An aspartate sits on a helix of the Actinomycetes ribonuclease P protein component, a negative charge among leucine, alanine and phenylalanine side chains. This protein is our target, and the binder is an antibody Fv. All structures and changes in binding described here come from computation, not experiment.

Target: MLPKQHKFTSPTDFSRTIKRGRRAGSRTVVVHLNEPDAGATPAHQGGPRVGLIVSKAVGNAVLRHRTSRRLRHVLASLFDALPPTVDIVVRALPASGGASSADLERDLRKALRRLGALHE

Starting antibody: VH: EVQLVQSGAEVKKPGASVKVSCKASGYNIFGRGIHWVRQAPGQGLEWIGGIYAMFDVTIYRRKFQGRVTMTADTSTSTVYMELSSLRSEDTAVYYCARYTRAGLDYWGQGTLVTVSS VL: DVQVTQSPSSLSASVGDRVTITCRSSQSISRSRFSYGISWYLHKPGKAPQLLIYETSKRASGVPDRFSGSGSGTDFTLTISSLQPEDFATYYCMQSLKLTLTFGQGTKVEIK

Backbone model:
């Protein structure tokens, strides 16, 4: 019934997370994290929401699709370790287009740890 | 209560395809992986693959790549596993199961697929 | 590819016996905080598998305390401290690593 509750669906969601959130960067990704006020949105009733930005700065369409796919796999593997109350935006940096899945995972984990967002 | 309810038994001929459904209730399937596991007669449990609908991610065991497709319809809370080019050794009970940090904690009842000439 | 090997493949035991089943993984589990570790399952013919132990040593809800799990690195054990009549079944360990699941070949526990 709520298939999109963990996915950002509007520019406002992205902007709010980026503007109000804390951030941590790495060579391949920047992570923005915001914890909206309790009860402010119905989306947090079902767990974290995750947005992914892979722009033309990463490379051509092939590189962007590959980078997006690799990051989605890493995020799926980390989902249960994320706080259920957060909004997260992952932005792929230019270096991510040439990065391996292992590099992307290492950098994403590092950024999330700096934000205190991995429950292990 | 969490439940996974699978479609009924199927009898197929070699070379055909089978599509098994798994309807979830009692939790939000969007963020959790649903995995498929089978057991052929006299054999152990064999992992086939999994689907993570939120991330549009599927993972297949190498043995099944090219013959298996997993899809999800989040509006009906249902996942599907389709296995093509069936052979007699694909005769098995097929299970869907929810994967979390607590392992494969909830299982469907199983779907017998029989492949015979 | 991760390989998971159980030992023994089968065993005969009596009610009240202490039973130990070993699971060895070709790849270390304890060095990854995001691997969910080894889990253990009980499976009887005609029924769905049942989760017993997850994250190496945690009992699933409703599982009797005679079942315990332990181990680290590549070596893991399931122990049944006092075997009951309902415990005669096939037991599987399973390693999860980065969305990939691998079952051991199973250990059949039979009445002596």
């Amino acid at each position: 019934m709520l298939p999109k509750q963990h996915k950002f669906t509007s520019p406002t969601d992205f902007s709010r997370t980026i503007k109000r959130g804390r951030r941590a960067g790495s060579r391949t990704v920047v992570v923005h994290l915001n914890e909206p006020d309790a009860g402010a949105t119905p989306a947090h009733q079902g767990g974290p929401r995750v947005g992914l930005i892979v722009s033309k700065a990463v490379g051509n369409a092939v590189l962007r699709h590959r980078t997006s796919r690799r990051l989605r796999h890493v995020l799926a593997s980390l989902f249960d370790a994320l706080p259920p109350t957060v909004d997260i935006v992952v932005r792929a940096l230019p270096a991510s287009g040439g990065a391996s899945s292992a590099d992307l995972e290492r950098d994403l984990r590092k950024a999330l740890r700096r934000l205190g967002a991995l429950h292990e | 209560e969490v439940q996974l309810v699978q479609s009924g038994a199927e009898v197929k001929k070699p070379g055909a395809s089978v599509k098994v459904s798994c309807k979830a209730s009692g939790y939000n399937i969007f963020g959790r992986g649903i995995h498929w596991v089978r057991q052929a007669p006299g054999q152990g449990l064999e992992w086939i693959g999994g689907i993570y609908a939120m991330f549009d991610v599927t993972i297949y065991r190498r043995k099944f790549q090219g013959r298996v497709t997993m899809t999800a319809d989040t509006s009906t809370s249902t996942v599907y596993m389709e296995l093509s080019s069936l052979r007699s050794e694909d005769t098995a009970v097929y299970y869907c199961a929810r994967y979390t940090r607590a392992g494969l904690d909830y299982w469907g009842q199983g779907t017998l697929v029989t492949v015979s000439s | 590819d991760v390989q998971v090997t159980q030992s023994p493949s089968s065993l005969s035991a009596s009610v009240g016996d202490r039973v130990t089943i070993t699971c060895r993984s070709s790849q270390s589990i304890s060095r990854s905080r995001f691997s969910y570790g080894i889990s253990w399952y009980l499976h009887k013919p005609g029924k769905a598998p049942q989760l017993l132990i997850y994250e190496t040593s945690k009992r699933a809800s409703g599982v009797p305390d005679r079942f315990s799990g332990s181990g680290s690195g590549t070596d893991f054990t399931l122990t049944i401290s006092s075997l009951q009549p309902e415990d005669f079944a096939t037991y599987y360990c399973m390693q999860s690593l980065k969305l990939t699941l691998t079952f051991g070949q199973g250990t059949k526990v039979e009445i002596k």

Numbering runs sequentially along each chain. Antibody residues are marked heavy or light, and unmarked residues, such as that aspartate, D80, are the target's. Each candidate is made from, and compared with, the best design so far, called the parent.

Candidate 1 is light F34L + light S96R. The phenylalanine, in CDR-L1, rests against L78, A81 and R109, while the serine, in CDR-L3, has no lasting contact. Predicted affinity rises sharply, and this becomes the parent. Light L34 lies against S77 and L78, and light R96 forms a salt bridge with D80 and a hydrogen bond to the S77 backbone. Either a better fit or the charge pairing could contribute.

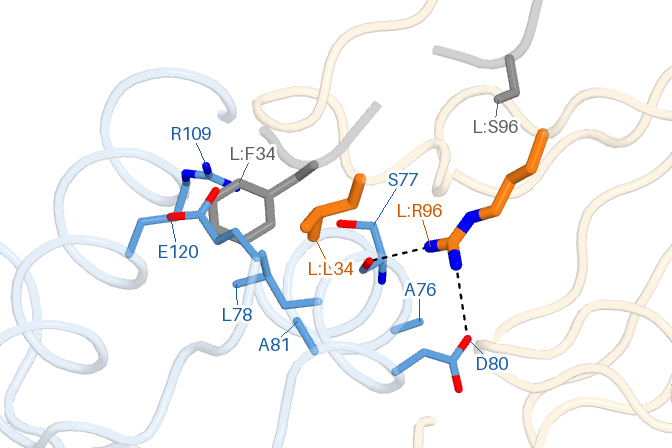
Light F34L + light S96R near target S77, L78 and D80, with old side chains gray, new ones orange and target residues blue. Each close-up shows one of several predicted models, with close polar atoms joined by dashes; the text counts only contacts that most of the models share.

Candidate 2, heavy V57Q + heavy T58H, alters CDR-H2, where the valine packs against R72 and H73 and the threonine grazes H73. Predicted affinity falls steeply. The complex cannot be modelled reliably, so there are no contacts to explain the loss.

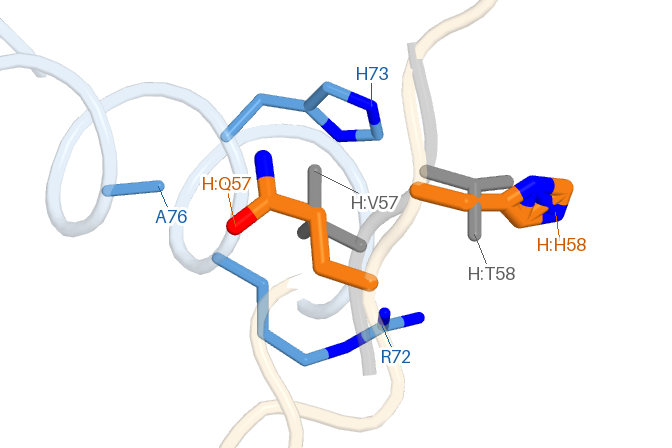
Heavy V57Q + heavy T58H, laid onto the parent's pose beside target R72, H73 and A76.

In CDR-H1, candidate 3 makes heavy N28T + heavy G31Y. The asparagine brushes Q45 and G46, and the glycine brushes G46, G47 and F79. Predicted affinity holds level, so the parent stays. The threonine makes no steady contact, while the tyrosine covers Q45, G46, G47 and F79. More contact need not mean a better design.

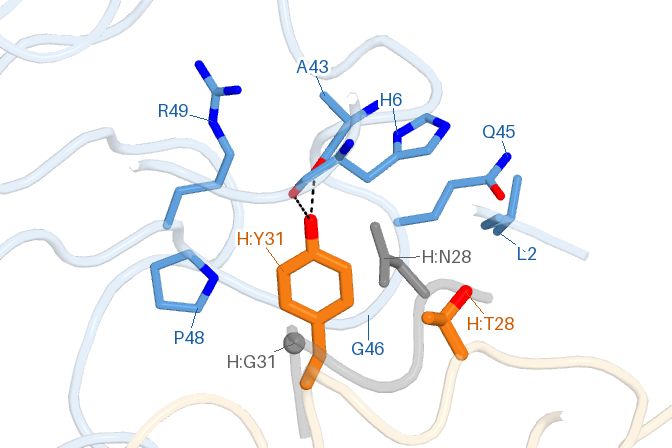
Heavy N28T + heavy G31Y near target Q45, G46 and P48.

Candidate 4, heavy F30T + heavy Y52V, replaces rings that lean on H6 and A76, respectively. Predicted affinity falls. The threonine meets P3 instead, and the valine still reaches A76. Lost nonpolar surface may be the cost, though we cannot say at which position.

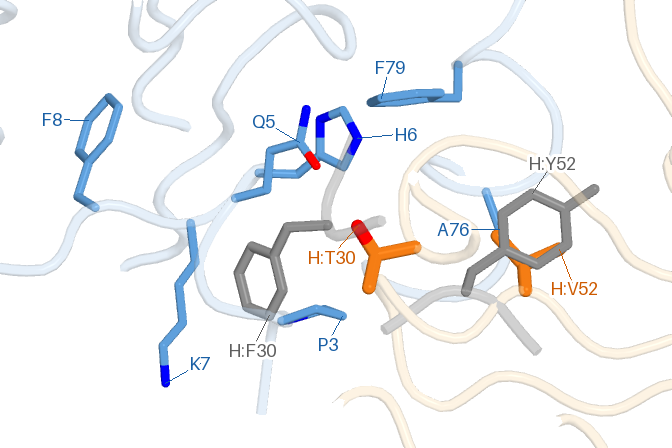
Heavy F30T + heavy Y52V near target P3, H6 and A76.

Heavy F30L alone is candidate 5, again replacing the ring against H6. Predicted affinity rises, and the swap is carried forward. Leucine touches the same histidine, so the contacts do not explain the gain. Perhaps a flexible, still hydrophobic side chain settles there more easily.

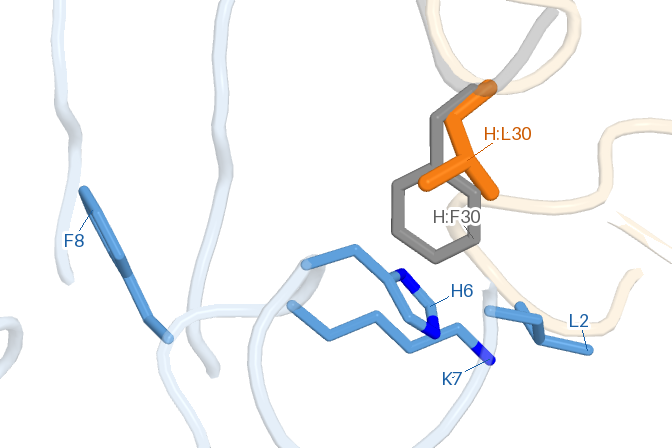
Heavy F30L beside target H6, K7 and F8.

Candidate 6 is heavy Y27T + heavy V57Y. Heavy Y27 has no stable contact, whereas the valine now sits against R72, H73 and A76. There is a large fall in predicted affinity. Heavy Y57 reaches R69 and hydrogen-bonds to H73, but the antibody shifts and heavy R101 loses its bonds to the H119 and E120 backbone. The ring may be too bulky for the valine's place.

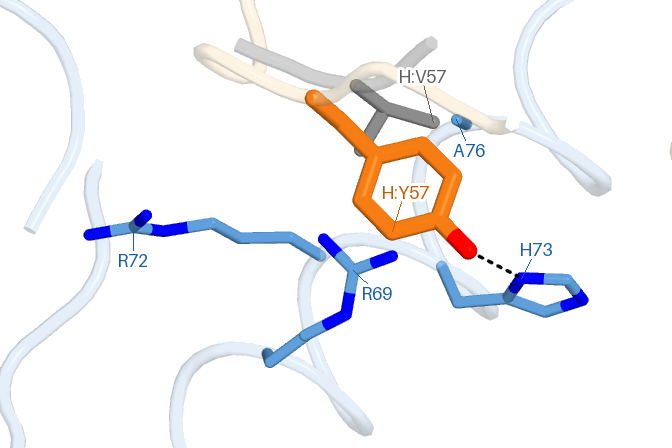
Heavy V57Y beside target R69, R72 and H73.

Candidate 7, heavy R32N + light R31S, swaps two arginines. The first forms a salt bridge with D80, and the second skims R109 and E120. Predicted affinity falls. Heavy N32 hydrogen-bonds to D80, and light S31 finds no steady partner. Trading a charge pair for a neutral bond is a likely cause, although the swaps are not tested separately.

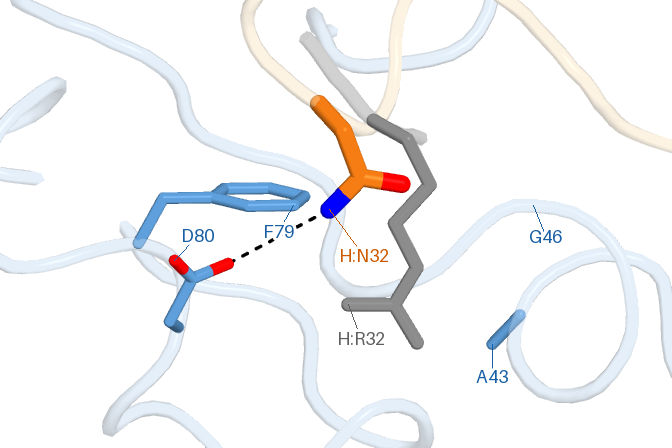
Heavy R32N near target G46, F79 and D80.

In candidate 8, heavy Y27H + heavy R101L, the tyrosine has no regular partner, while the CDR-H3 arginine hydrogen-bonds to the backbone of H119 and E120. Predicted affinity falls far below the parent's. Heavy H27 stays out of contact, and the leucine presses on D80, which loses its salt bridge with light R96. A hydrocarbon side chain cannot replace the arginine's bonds and probably makes a poor neighbour for a carboxylate.

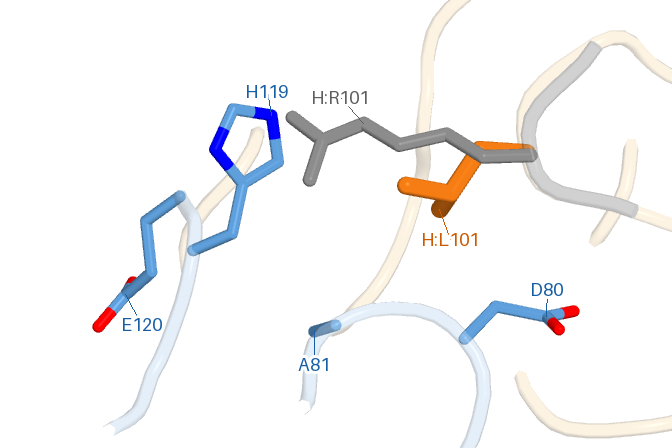
Heavy R101L near target D80, H119 and E120.

Candidate 9, light R96Y, replaces the arginine that engages D80 and the S77 backbone. Predicted affinity is about unchanged, and the parent is retained. Tyrosine only brushes A76 and S77, but heavy L30 gains contact with K7 and heavy R32 bonds to the G46 backbone. Either these compensate or this salt bridge adds little.

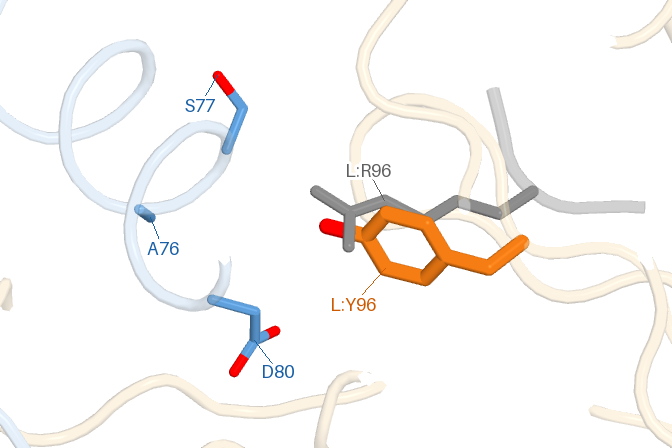
Light R96Y beside target A76, S77 and D80.

Candidate 10 is the single swap heavy V57W, at the valine lying against R72, H73 and A76. Predicted affinity falls sharply. No dependable placement of the antibody emerges, but the outcome fits the idea that larger side chains lack room against this helix.

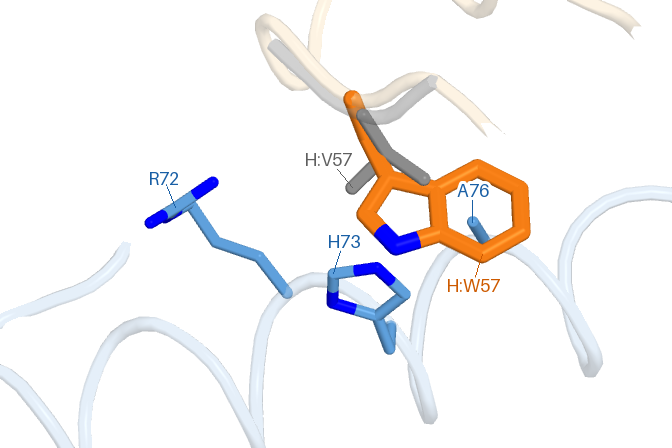
Heavy V57W, laid onto the parent's pose beside target R72, H73 and A76.

Candidate 11 combines heavy G31N + heavy Y99S. The glycine lightly touches G46, G47 and F79, and the CDR-H3 tyrosine grazes D80. Predicted affinity rises, giving a new parent. Heavy N31 rests on G47 and hydrogen-bonds to its backbone, heavy S99 bonds to D80, and heavy R32 picks up the G46 backbone. Together these polar contacts plausibly outweigh the bonds lost to E120 and S77.

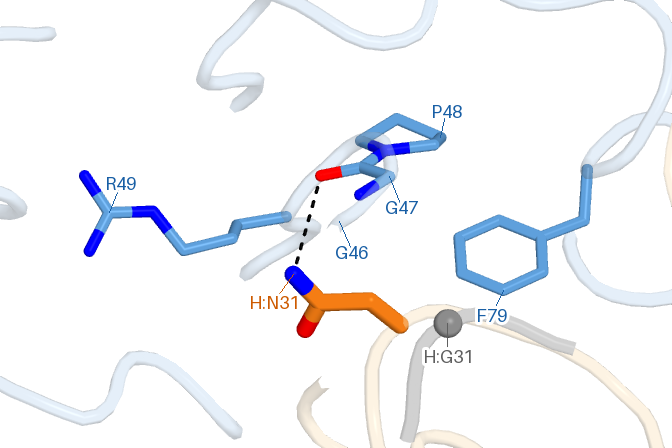
Heavy G31N beside target G46, G47 and P48.

Candidate 12, heavy N31T + heavy V57Y, changes that asparagine on G47 and the valine on R72, H73 and A76. The result is a fall in predicted affinity. Threonine bonds to the backbone of both G46 and G47, while tyrosine bonds to H73 but gives up the packing against R72. Earlier candidates make the tyrosine the likelier cause.

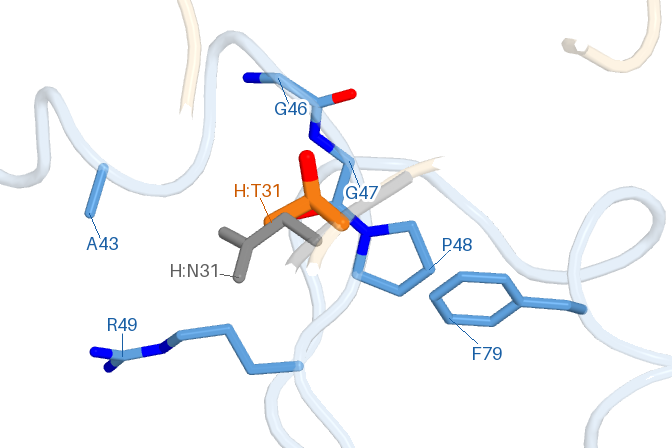
Heavy N31T near target G46, G47 and F79.

Candidate 13 is heavy F55Y + light L34T. The CDR-H2 phenylalanine nestles among V50, R72, L75, A76 and F79, and the leucine meets L78 and R109. Predicted affinity falls a long way. Tyrosine keeps most of the ring's contacts but no longer packs against R72, and threonine scarcely reaches the target. Both swaps bring hydroxyls to largely nonpolar surfaces, where shedding water is probably costly.

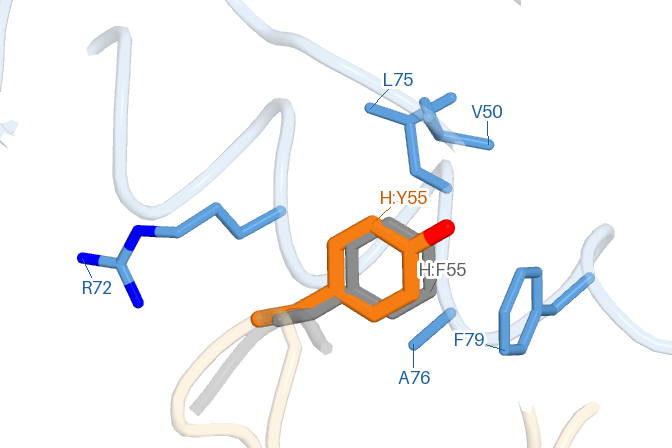
Heavy F55Y among target V50, R72, L75, A76 and F79.

With light L34F, candidate 14 restores the starting residue in place of the leucine on L78 and R109. Predicted affinity hardly moves, and leucine stays. The ring contacts only R109. Since light R96Y is also neutral, neither swap in candidate 1 can claim that gain alone, and their effects may depend on the surrounding sequence.

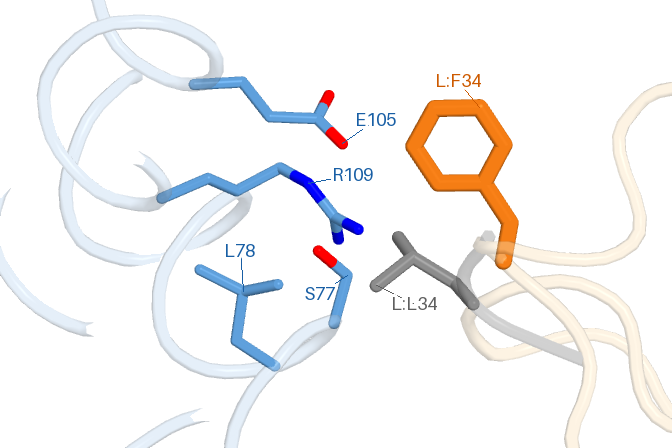
Light L34F near target L78 and R109.

Candidate 15 is heavy G26L + heavy S99K. The glycine has no lasting contact, and the serine hydrogen-bonds to D80. Predicted affinity stays about the same, so neither swap is kept. Leucine finds no partner, while lysine forms a salt bridge with D80 and heavy N31 loses its bond to G47. With two arginines already on D80, a third positive charge may offer little.

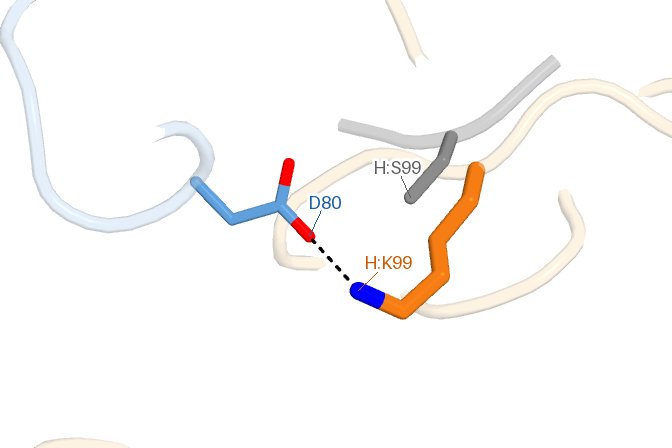
Heavy S99K beside target D80.

The best design is candidate 11, with predicted affinity far above the start. It carries heavy F30L + heavy G31N + heavy Y99S + light F34L + light S96R.

Its sequence: VH: EVQLVQSGAEVKKPGASVKVSCKASGYNILNRGIHWVRQAPGQGLEWIGGIYAMFDVTIYRRKFQGRVTMTADTSTSTVYMELSSLRSEDTAVYYCARSTRAGLDYWGQGTLVTVSS VL: DVQVTQSPSSLSASVGDRVTITCRSSQSISRSRLSYGISWYLHKPGKAPQLLIYETSKRASGVPDRFSGSGSGTDFTLTISSLQPEDFATYYCMQRLKLTLTFGQGTKVEIK

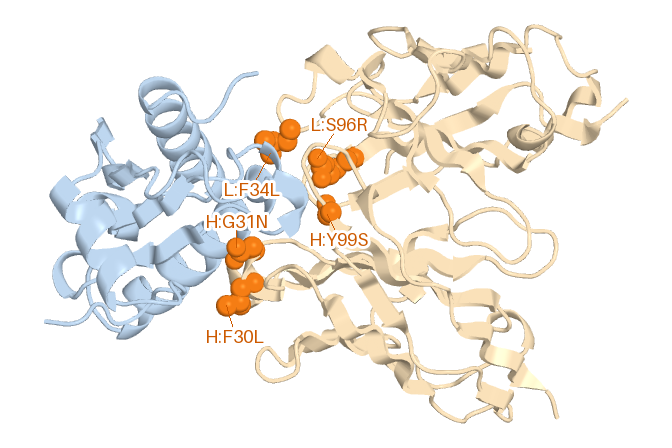
The final complex, with the target pale blue, the antibody pale orange and side chains that differ from the start as orange spheres.

What does this target want? The predictions favor a hydrophobic CDR-H2 against the helix from R72 to F79, with phenylalanine at heavy 55 and compact valine at heavy 57, supported by heavy Y52 and heavy M54. Around D80 they favor polar partners: arginine at heavy 32 and a hydrogen-bond donor such as serine at heavy 99, while the arginine at light 96 is replaceable. At the edges, they favor heavy R101 and heavy N31 bonding to loop backbone, leucine at heavy 30, and leucine or phenylalanine at light 34. They argue against bulk at heavy 57 and, less certainly because those swaps come in pairs, against hydroxyls at heavy 55 or light 34 and against losing the arginines at heavy 32 and heavy 101.